# Reshaping a minibinder against a bacterial Nudix protein

The surface this binder covers is a patchwork of strands, loops and helical stretches, with greasy side chains scattered among polar and charged ones. It belongs to a bacterial Nudix hydrolase domain-containing protein. The 83-residue minibinder meets it with an N-terminal loop and one face of its third helix.

Target sequence: MKEASLSIVEDVENGRYLMIRNHRGINKGCLNFPGGKKEPGEDMRACVIRETFEETGITVKNPVEVGYIEFPTMDFYVHVFKSTEFSGKLTPRAEEVDVFWQDKNAVPYDRMRAADKDFLPLILSGRYVKRRYFYTSDFQVERIEDIDD

Starting binder: MFDFFDFDGENNFEIVMEKMLRVYELLLQLADNNNEKYQPYAEKFIRFVIAYKKGEISAEQFVFRLNVLAYEIREVLEEIKKQ

Backbone model:
């Protein structure tokens, strides 16, 4: 089982989210938020700070966990964080992604992966989401479970 | 953004082989425990291999499908174990 972070960075003053566009792999052409896999010995808060900087050049402060997502068919957990305090300038750090500010009132969910289309609108509306998504062989989600504490 | 399978160009063959071998091992376990349930999963595996061989799906798409199939077989094996 692998753990990863997803980083929602909101520029409250300008009403926008920090987003990425993928150029390669199964996510090619998809939009999403920054994030990445946990390293050995790293806690998830450290992971989200590191991955956000590595991908975008933005340093977040005081990220707060706003969701926990499991992908059982992929052996994967995702901790979703939100930050409204940040510093730095957009500096694309990887040739495989574009980085940009997205108007928060025009988030293009239809260009995201199947599970993300379900949990991200809920999280962005202010709901803490704890769910399990079962991807099918054709990259769709037909089974969703709420995770009880 | 993260990739589920760490495809990096250098290890693609090893990743594909590892996942194929994992599904094959699970299919053998299923055949040993419940031959009736074995057949439909073996057919799915063969269809995925053919699609990959024909170039209809990428290595990453193929491995994605193999991971789902492995999960499904493991669920069946756990149900048999409980009975």
């Amino acid at each position: 089982m692998k753990e990863a972070s997803l980083s929602i960075v909101e520029d409250v003053e300008n009403g926008r989210y920090l987003m990425i566009r993928n150029h390669r792999g199964i996510n090619k052409g998809c939009l999403n938020f920054p994030g990445g896999k946990k390293e050995p010995g790293e806690d998830m808060r450290a992971c989200v700070i590191r991955e956000t900087f590595e991908e975008t050049g933005i340093t977040v402060k005081n990220p707060v966990e706003v969701g926990y997502i499991e992908f059982p068919t992929m052996d994967f957990y995702v901790h979703v964080f939100k930050s409204t305090e940040f510093s730095g300038k957009l500096t694309p750090r990887a040739e495989e992604v574009d980085v940009f500010w997205q108007d928060k009132n025009a988030v293009p969910y239809d260009r995201m992966r199947a599970a993300d289309k379900d949990f991200l609108p809920l999280i962005l509306s202010g709901r803490y989401v704890k769910r399990r998504y079962f991807y099918t062989s054709d990259f769709q989600v037909e089974r969703i479970e709420d995770i009880d504490d | 953004m993260f990739d589920f399978f760490d495809f990096d160009g250098e290890n693609n063959f090893e990743i594909v082989m590892e996942k194929m071998l994992r599904v094959y091992e699970l299919l053998l376990q299923l055949a040993d425990n419940n031959n009736e349930k074995y057949q439909p999963y073996a057919e799915k595996f063969i269809r995925f291999v053919i699609a990959y061989k024909k170039g209809e799906i990428s290595a990453e798409q193929f491995v994605f499908r193999l991971n789902v199939l492995a999960y499904e077989i493991r669920e069946v094996l756990e149900e048999i174990k409980k009975q």

Every structure and every shift in binding here is a computed prediction, unconfirmed by measurement. A script chooses the mutations, all in the binder, and each variant is compared with the incumbent, the best design so far.

## 1. Asn67→Trp

Could Asn67→Trp cost the binder some of its grip? Yes, the predicted grip loosens. Asn67, on the third helix, hydrogen bonds to the backbone of target Thr73. Tryptophan's double ring may be too bulky here, but the variant has no reliable modelled pose in which to check. The starting design remains the incumbent.

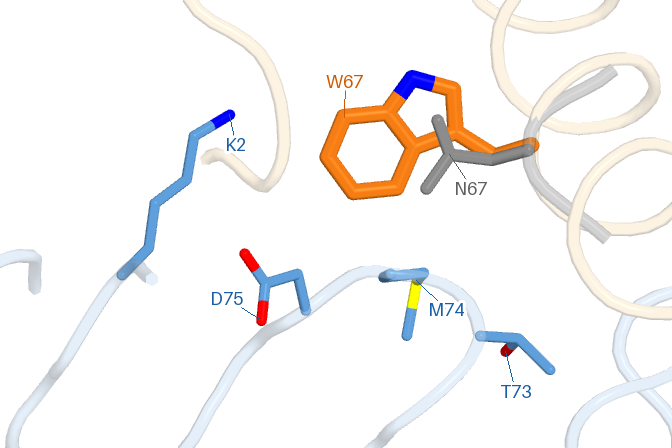
Asn67→Trp near target Thr73 and Met74, with the old side chain gray, the new one orange and target residues blue. In every panel, a dashed line is a polar contact in that particular model; the text goes by what most predictions agree on, which may be fewer bonds.

## 2. Tyr71→Lys

How does Tyr71→Lys fare against the incumbent? It is predicted to fare far worse. One helical turn beyond Asn67, the binder's tyrosine rests against target Pro72, Thr73 and Phe134. A flexible, charged lysine is probably a poor substitute for that flat ring, though its placement is too uncertain to say more.

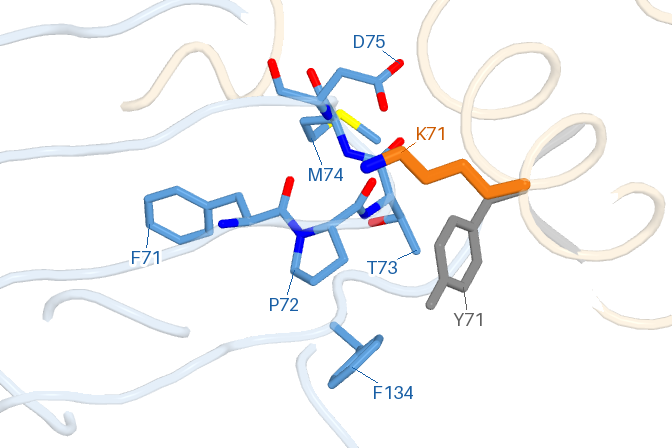
Tyr71→Lys, laid onto the earlier design's pose, near target Pro72, Thr73 and Phe134.

## 3. Asp6→Ala

True or false: Asp6→Ala strengthens binding. False; predicted binding gets weaker. Asp6, in the binder's N-terminal loop, forms salt bridges with target Lys2 and Lys37. Alanine has no charge to offer and only grazes Lys37. Lost charge pairing is the likely cause, although some packing elsewhere also slips.

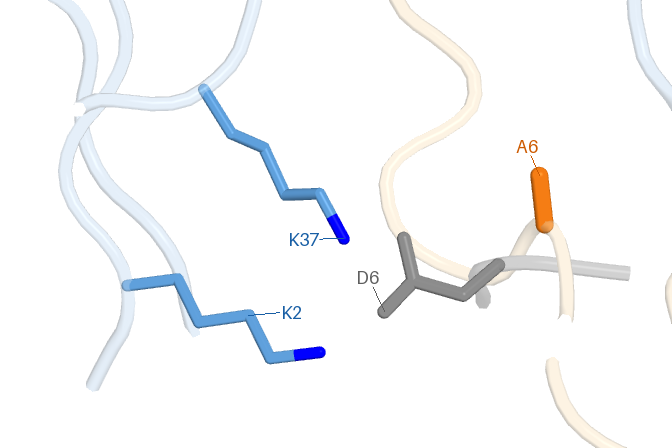
Asp6→Ala beside target Lys2 and Lys37.

## 4. Asp6→Tyr

Is binding worse or better with Asp6→Tyr? Worse, in the prediction. Tyrosine is much larger than alanine, yet it too gives up the salt bridges and hardly reaches target Lys37. With both a small and a large neutral residue falling short, the negative charge looks important, and Asp6 stays.

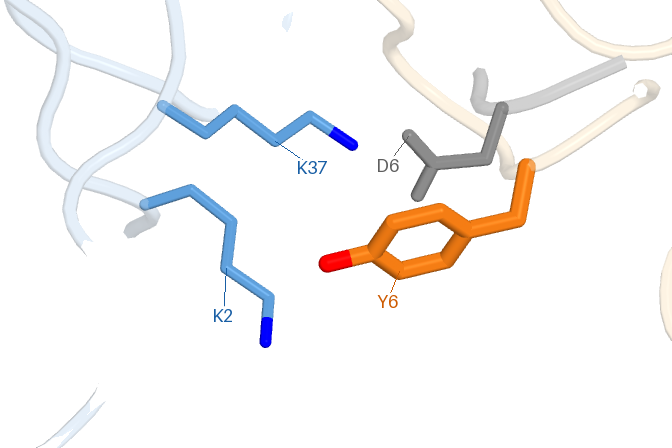
Asp6→Tyr beside target Lys2 and Lys37.

## 5. Tyr71→His

How would Tyr71→His change the interaction? It likely wouldn't change it much. Histidine lets go of target Pro72 but still lies against Thr73 and Phe134. Set beside the lysine result, this suggests that a flat ring matters more than tyrosine's particular size or hydroxyl. With no clear gain, the incumbent keeps Tyr71.

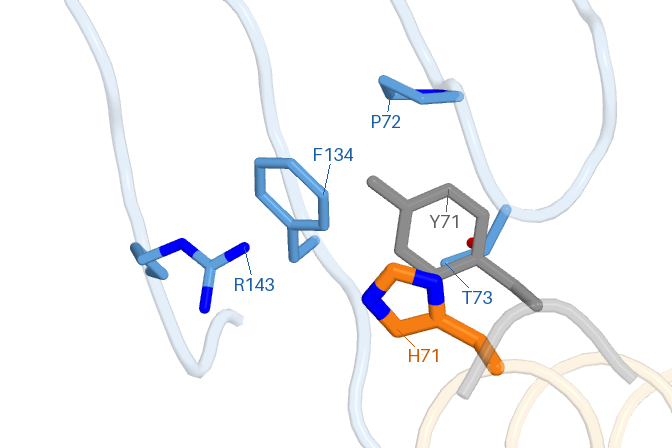
Tyr71→His near target Pro72, Thr73 and Phe134.

## 6. Phe4→Tyr, Asp6→Glu and Glu75→Ala

Could Phe4→Tyr, Asp6→Glu and Glu75→Ala together loosen the binder's hold? Yes, it is expected to weaken. The first adds a hydroxyl to a ring nestled against target Met74 and Phe76. The second lengthens the acid that pairs with the target's lysines, and the third removes the helix's salt-bridge partner for target Arg143. The resulting pose is uncertain, and no single mutation can be blamed.

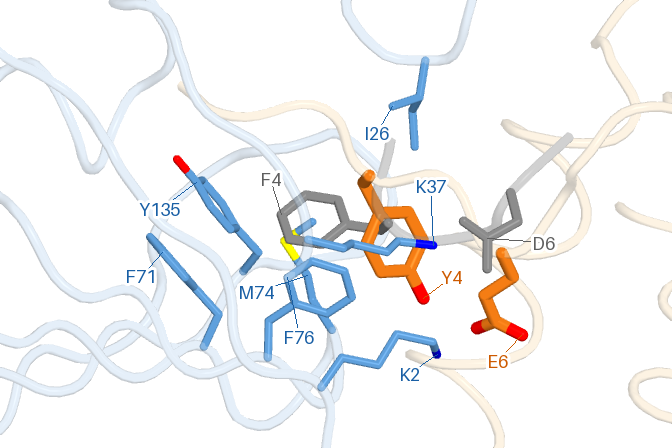
Phe4→Tyr and Asp6→Glu, with target Lys2, Lys37, Met74 and Phe76.

## 7. Phe64→His

How does Phe64→His compare with the incumbent? It comes out worse in the prediction. Phe64 projects from the third helix into a hydrophobic cluster of target Ile26, Met74, Tyr135 and Phe139. Histidine, tolerated at binder position 71, may be too small and polar for these oilier surroundings. No dependable pose emerges to confirm that.

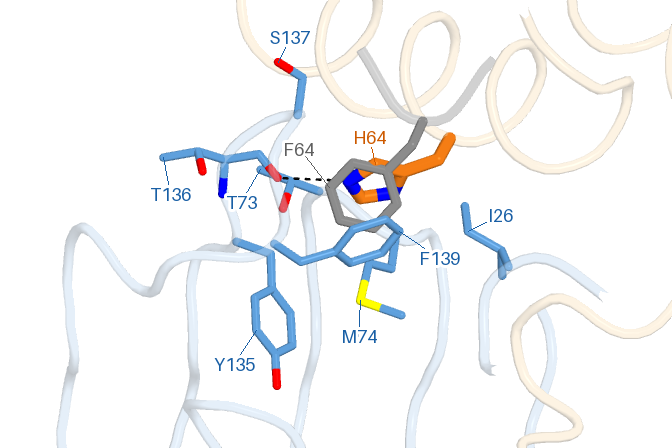
Phe64→His among target Ile26, Met74, Tyr135 and Phe139.

## 8. Val68→Ile

True or false: Val68→Ile tightens binding. False; the computed binding weakens. Val68 sits midway along the helix's binding face, against target Thr136. Isoleucine adds just one carbon, which hints at a cramped site, though the variant cannot be placed with confidence.

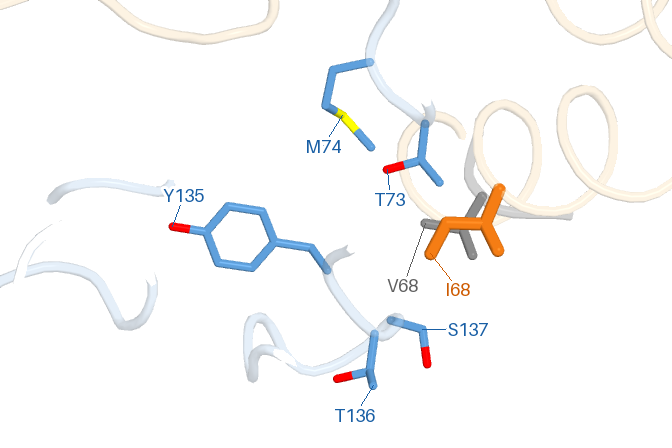
Val68→Ile near target Thr73, Met74 and Thr136.

## 9. Phe48→Leu, Phe64→Tyr and Glu75→Val

Is binding worse or better with Phe48→Leu, Phe64→Tyr and Glu75→Val? It is predicted to be much worse. Phe48, on the binder's second helix, only brushes target Ser137. Tyr64 brings a hydroxyl to the hydrophobic cluster, and Val75 cannot pair with target Arg143. Any of these could contribute, and the model offers no trustworthy pose to separate them. The starting design is still the incumbent.

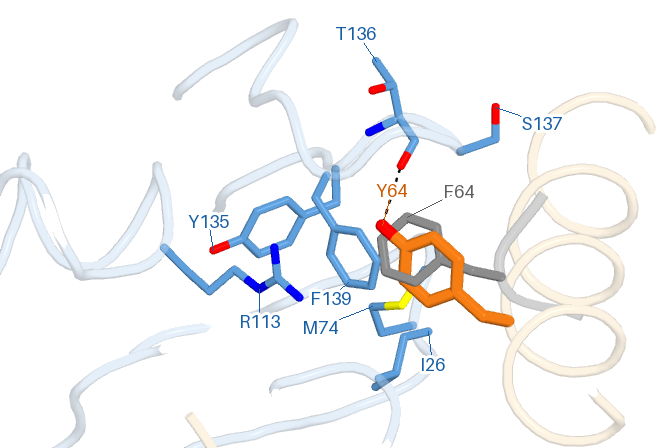
Phe64→Tyr among target Ile26, Met74, Tyr135 and Phe139.

## 10. Met1→Ser

What would Met1→Ser do to the interaction? It is predicted to strengthen it. At the tip of the binder's loop, methionine packs against target Ile20, Asn22, Asn27 and Asn32. Serine gives up that packing and hydrogen bonds to Asn22, while its backbone keeps its bonds to target Gly35 and Glu55.

Next door, binder Phe2 gains contact with target Ser5, Leu6 and Gly35. A small polar residue may suit the asparagine-lined site and let the loop settle better. This variant becomes the incumbent.

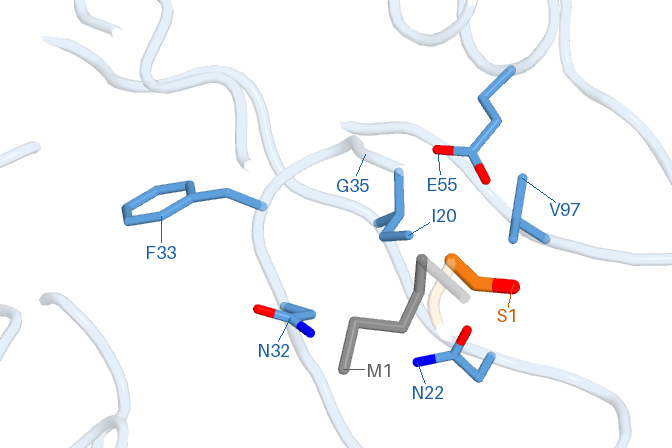
Met1→Ser near target Asn22, Asn32, Gly35 and Glu55.

## 11. Phe2→Tyr, Phe5→Val and Asn35→Lys

Could Phe2→Tyr, Phe5→Val and Asn35→Lys cost the binder some grip? No, the modelled grip tightens. Like the old ring, Tyr2 touches target Leu6, Phe76 and Val78. It leaves the target's Ala4, Ser5, Gly35 and Gly36, reaches its Phe71, and hydrogen bonds to its Asp116. Binder Asp3 also picks up target Ile26.

Val5 loses the contacts Phe5 made with target Lys37 and Met74, and binder position 35, on the second helix, has no lasting target contact before or after. The new hydrogen bond is an appealing explanation, but no variant isolates it. All three mutations join Ser1 in the new incumbent.

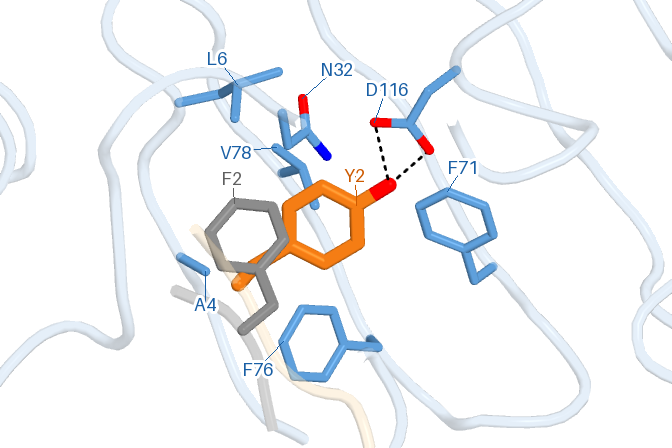
Phe2→Tyr among target Leu6, Phe71, Phe76, Val78 and Asp116.

## 12. Phe4→Pro

How does Phe4→Pro measure up to the incumbent? It is predicted to bind less well. By now the binder's Phe4 is surrounded by target Phe71, Met74, Phe76, Tyr135 and Phe139. Proline keeps Met74 and Phe76 and touches target Ile26, but loses the other aromatic partners. It is probably too short to fill the pocket, and it also constrains the loop's backbone.

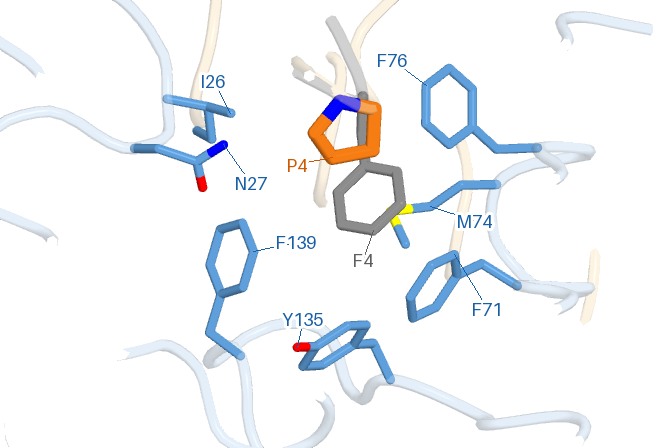
Phe4→Pro near target Ile26, Phe71, Met74, Phe76, Tyr135 and Phe139.

## 13. Lys44→Glu

True or false: Lys44→Glu improves binding. False; predicted binding is essentially unchanged. Lys44, on the second helix, has no persistent contact with the target, and glutamate merely skims target Ser137. Reversing a charge seems to matter little on this fringe, so Lys44 stays.

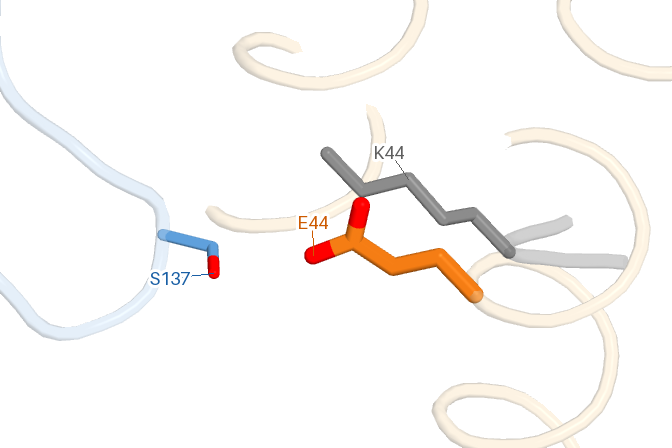
Lys44→Glu near target Ser137.

## 14. Val68→Met

Is binding worse or better with Val68→Met? Far worse, by the prediction. In the incumbent, valine fits against target Thr136 and Ser137. Methionine loses both and makes only glancing contact with target Thr73, while binder Phe48 comes away from Ser137. The longer chain apparently finds no room where valine sat.

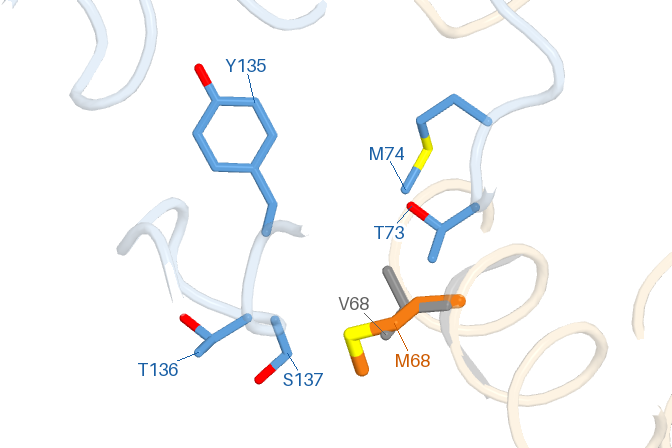
Val68→Met near target Thr73, Thr136 and Ser137.

## 15. Val68→Leu

How would Val68→Leu affect the interaction? It is expected to weaken it sharply. Leucine keeps target Thr136 and Ser137 and adds Thr73 and Met74, so the contacts alone don't explain the drop, although binder Phe48 again loses Ser137. Isoleucine, methionine and leucine are all larger than valine, suggesting that extra bulk disturbs how the helix sits. Val68 stays.

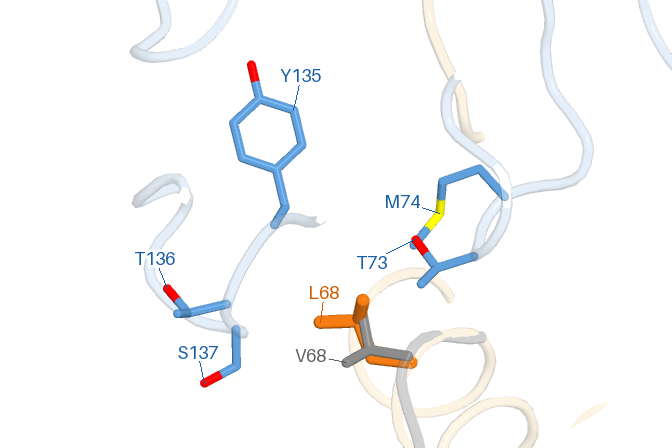
Val68→Leu near target Thr73, Met74, Thr136 and Ser137.

## 16. Gln61→Glu

Could Gln61→Glu weaken the binder's hold? No, the predicted hold stays about as before. Near the start of the third helix, both side chains lean on target Ile26. They are nearly the same shape, and the contact seems indifferent to charge. The incumbent keeps its glutamine.

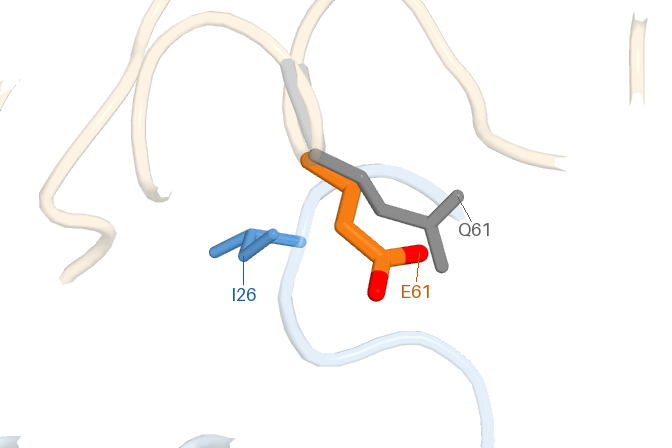
Gln61→Glu beside target Ile26.

## 17. Phe4→Arg

How does Phe4→Arg fare beside the incumbent? Its predicted binding is far worse. Arginine abandons the hydrophobic pocket around target Phe71, Met74 and Phe76 and forms a salt bridge with target Glu96. Binder Tyr2 and Asp3 also lose their hydrogen bonds to target Asn27 and Ile26. The new charge pair apparently cannot make up for a vacated pocket and a disturbed loop.

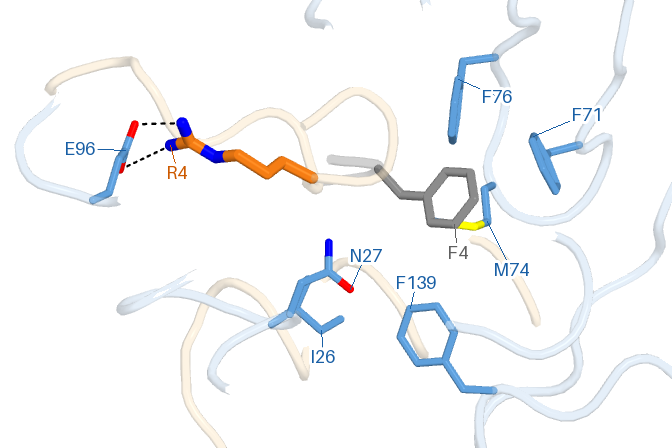
Phe4→Arg with target Phe71, Met74, Phe76, Glu96 and Phe139.

## 18. Asp3→Leu

True or false: Asp3→Leu strengthens binding. False; modelled binding gets weaker. Asp3 rests on target Ile26 and hydrogen bonds to its backbone. Leucine instead enters Phe4's pocket, touching target Phe71, Met74, Phe76, Tyr135 and Phe139. Binder Phe4 now meets target Lys37, and binder Tyr2 loses target Phe76. A second greasy residue seems to compete for the pocket and pull the loop out of register, so Asp3 stays.

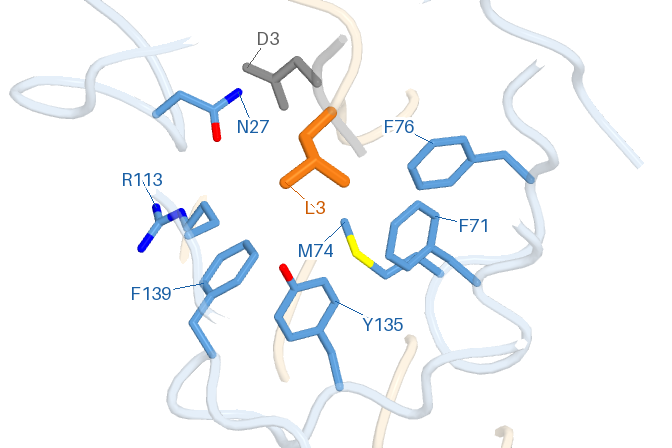
Asp3→Leu near target Phe71, Met74, Phe76, Tyr135 and Phe139.

## 19. Asn67→Ile

Is binding worse or better with Asn67→Ile? Better, according to the prediction. In the incumbent, Asn67 lies against target Met74, and isoleucine keeps that contact with a nonpolar side chain. Binder Phe64 regains target Ile26, while binder Tyr71 loses target Pro72. Given the earlier tryptophan result, a hydrophobic residue of moderate size seems the better match for Met74. The mutation is kept.

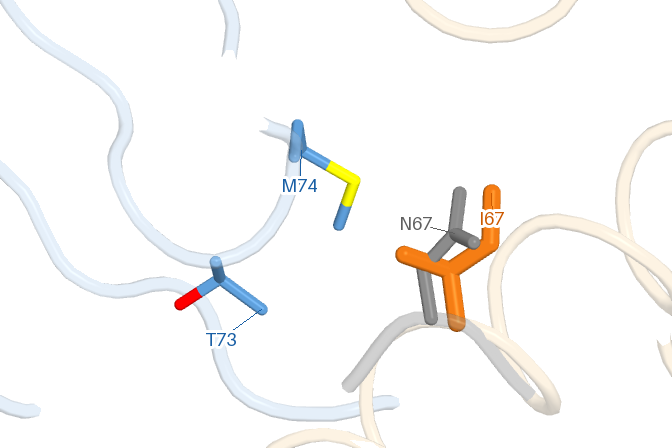
Asn67→Ile beside target Thr73 and Met74.

## What this target wants from a binder

The best design overall carries Met1→Ser, Phe2→Tyr, Phe5→Val, Asn35→Lys and Asn67→Ile. It is predicted to bind far better than the starting design, with a confidently modelled interface.

Final binder: SYDFVDFDGENNFEIVMEKMLRVYELLLQLADNNKEKYQPYAEKFIRFVIAYKKGEISAEQFVFRLIVLAYEIREVLEEIKKQ

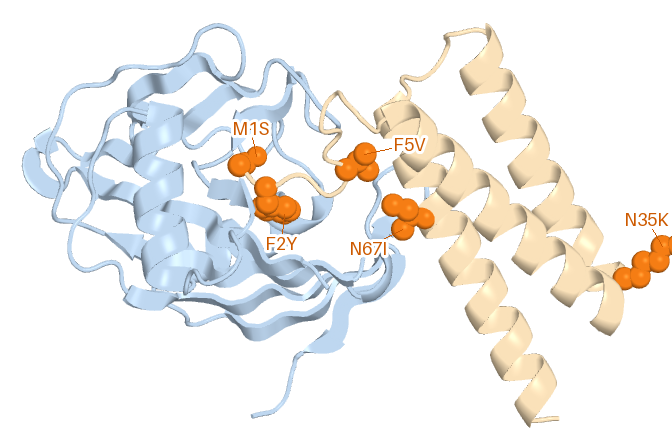
The final complex, with the target pale blue, the binder pale orange and side chains that differ from the start as orange spheres.

In the binder's N-terminal loop, the predictions favor small, polar Ser1, whose backbone bonds to target Gly35 and Glu55, and aromatic rings at positions 2 and 4. Tyr2 reaches target Asp116, though its benefit is seen only alongside other mutations. Phe4 fills the pocket around target Met74 and Phe76. Asp3 holds the backbone of target Ile26, and Asp6 supplies a negative charge for target Lys37.

Along the third helix, they favor Phe64 in the hydrophobic cluster, medium-sized Ile67 against target Met74, compact Val68 against target Thr136 and Ser137, and a flat ring, tyrosine or histidine, at position 71. Binder Glu75 pairs with target Arg143, but is never tested alone. Positions 44 and 61 each tolerate glutamate.

The predictions argue against leucine at binder position 3, proline or arginine at 4, losing the charge at 6, histidine at 64, tryptophan at 67, anything larger than valine at 68, and lysine at 71.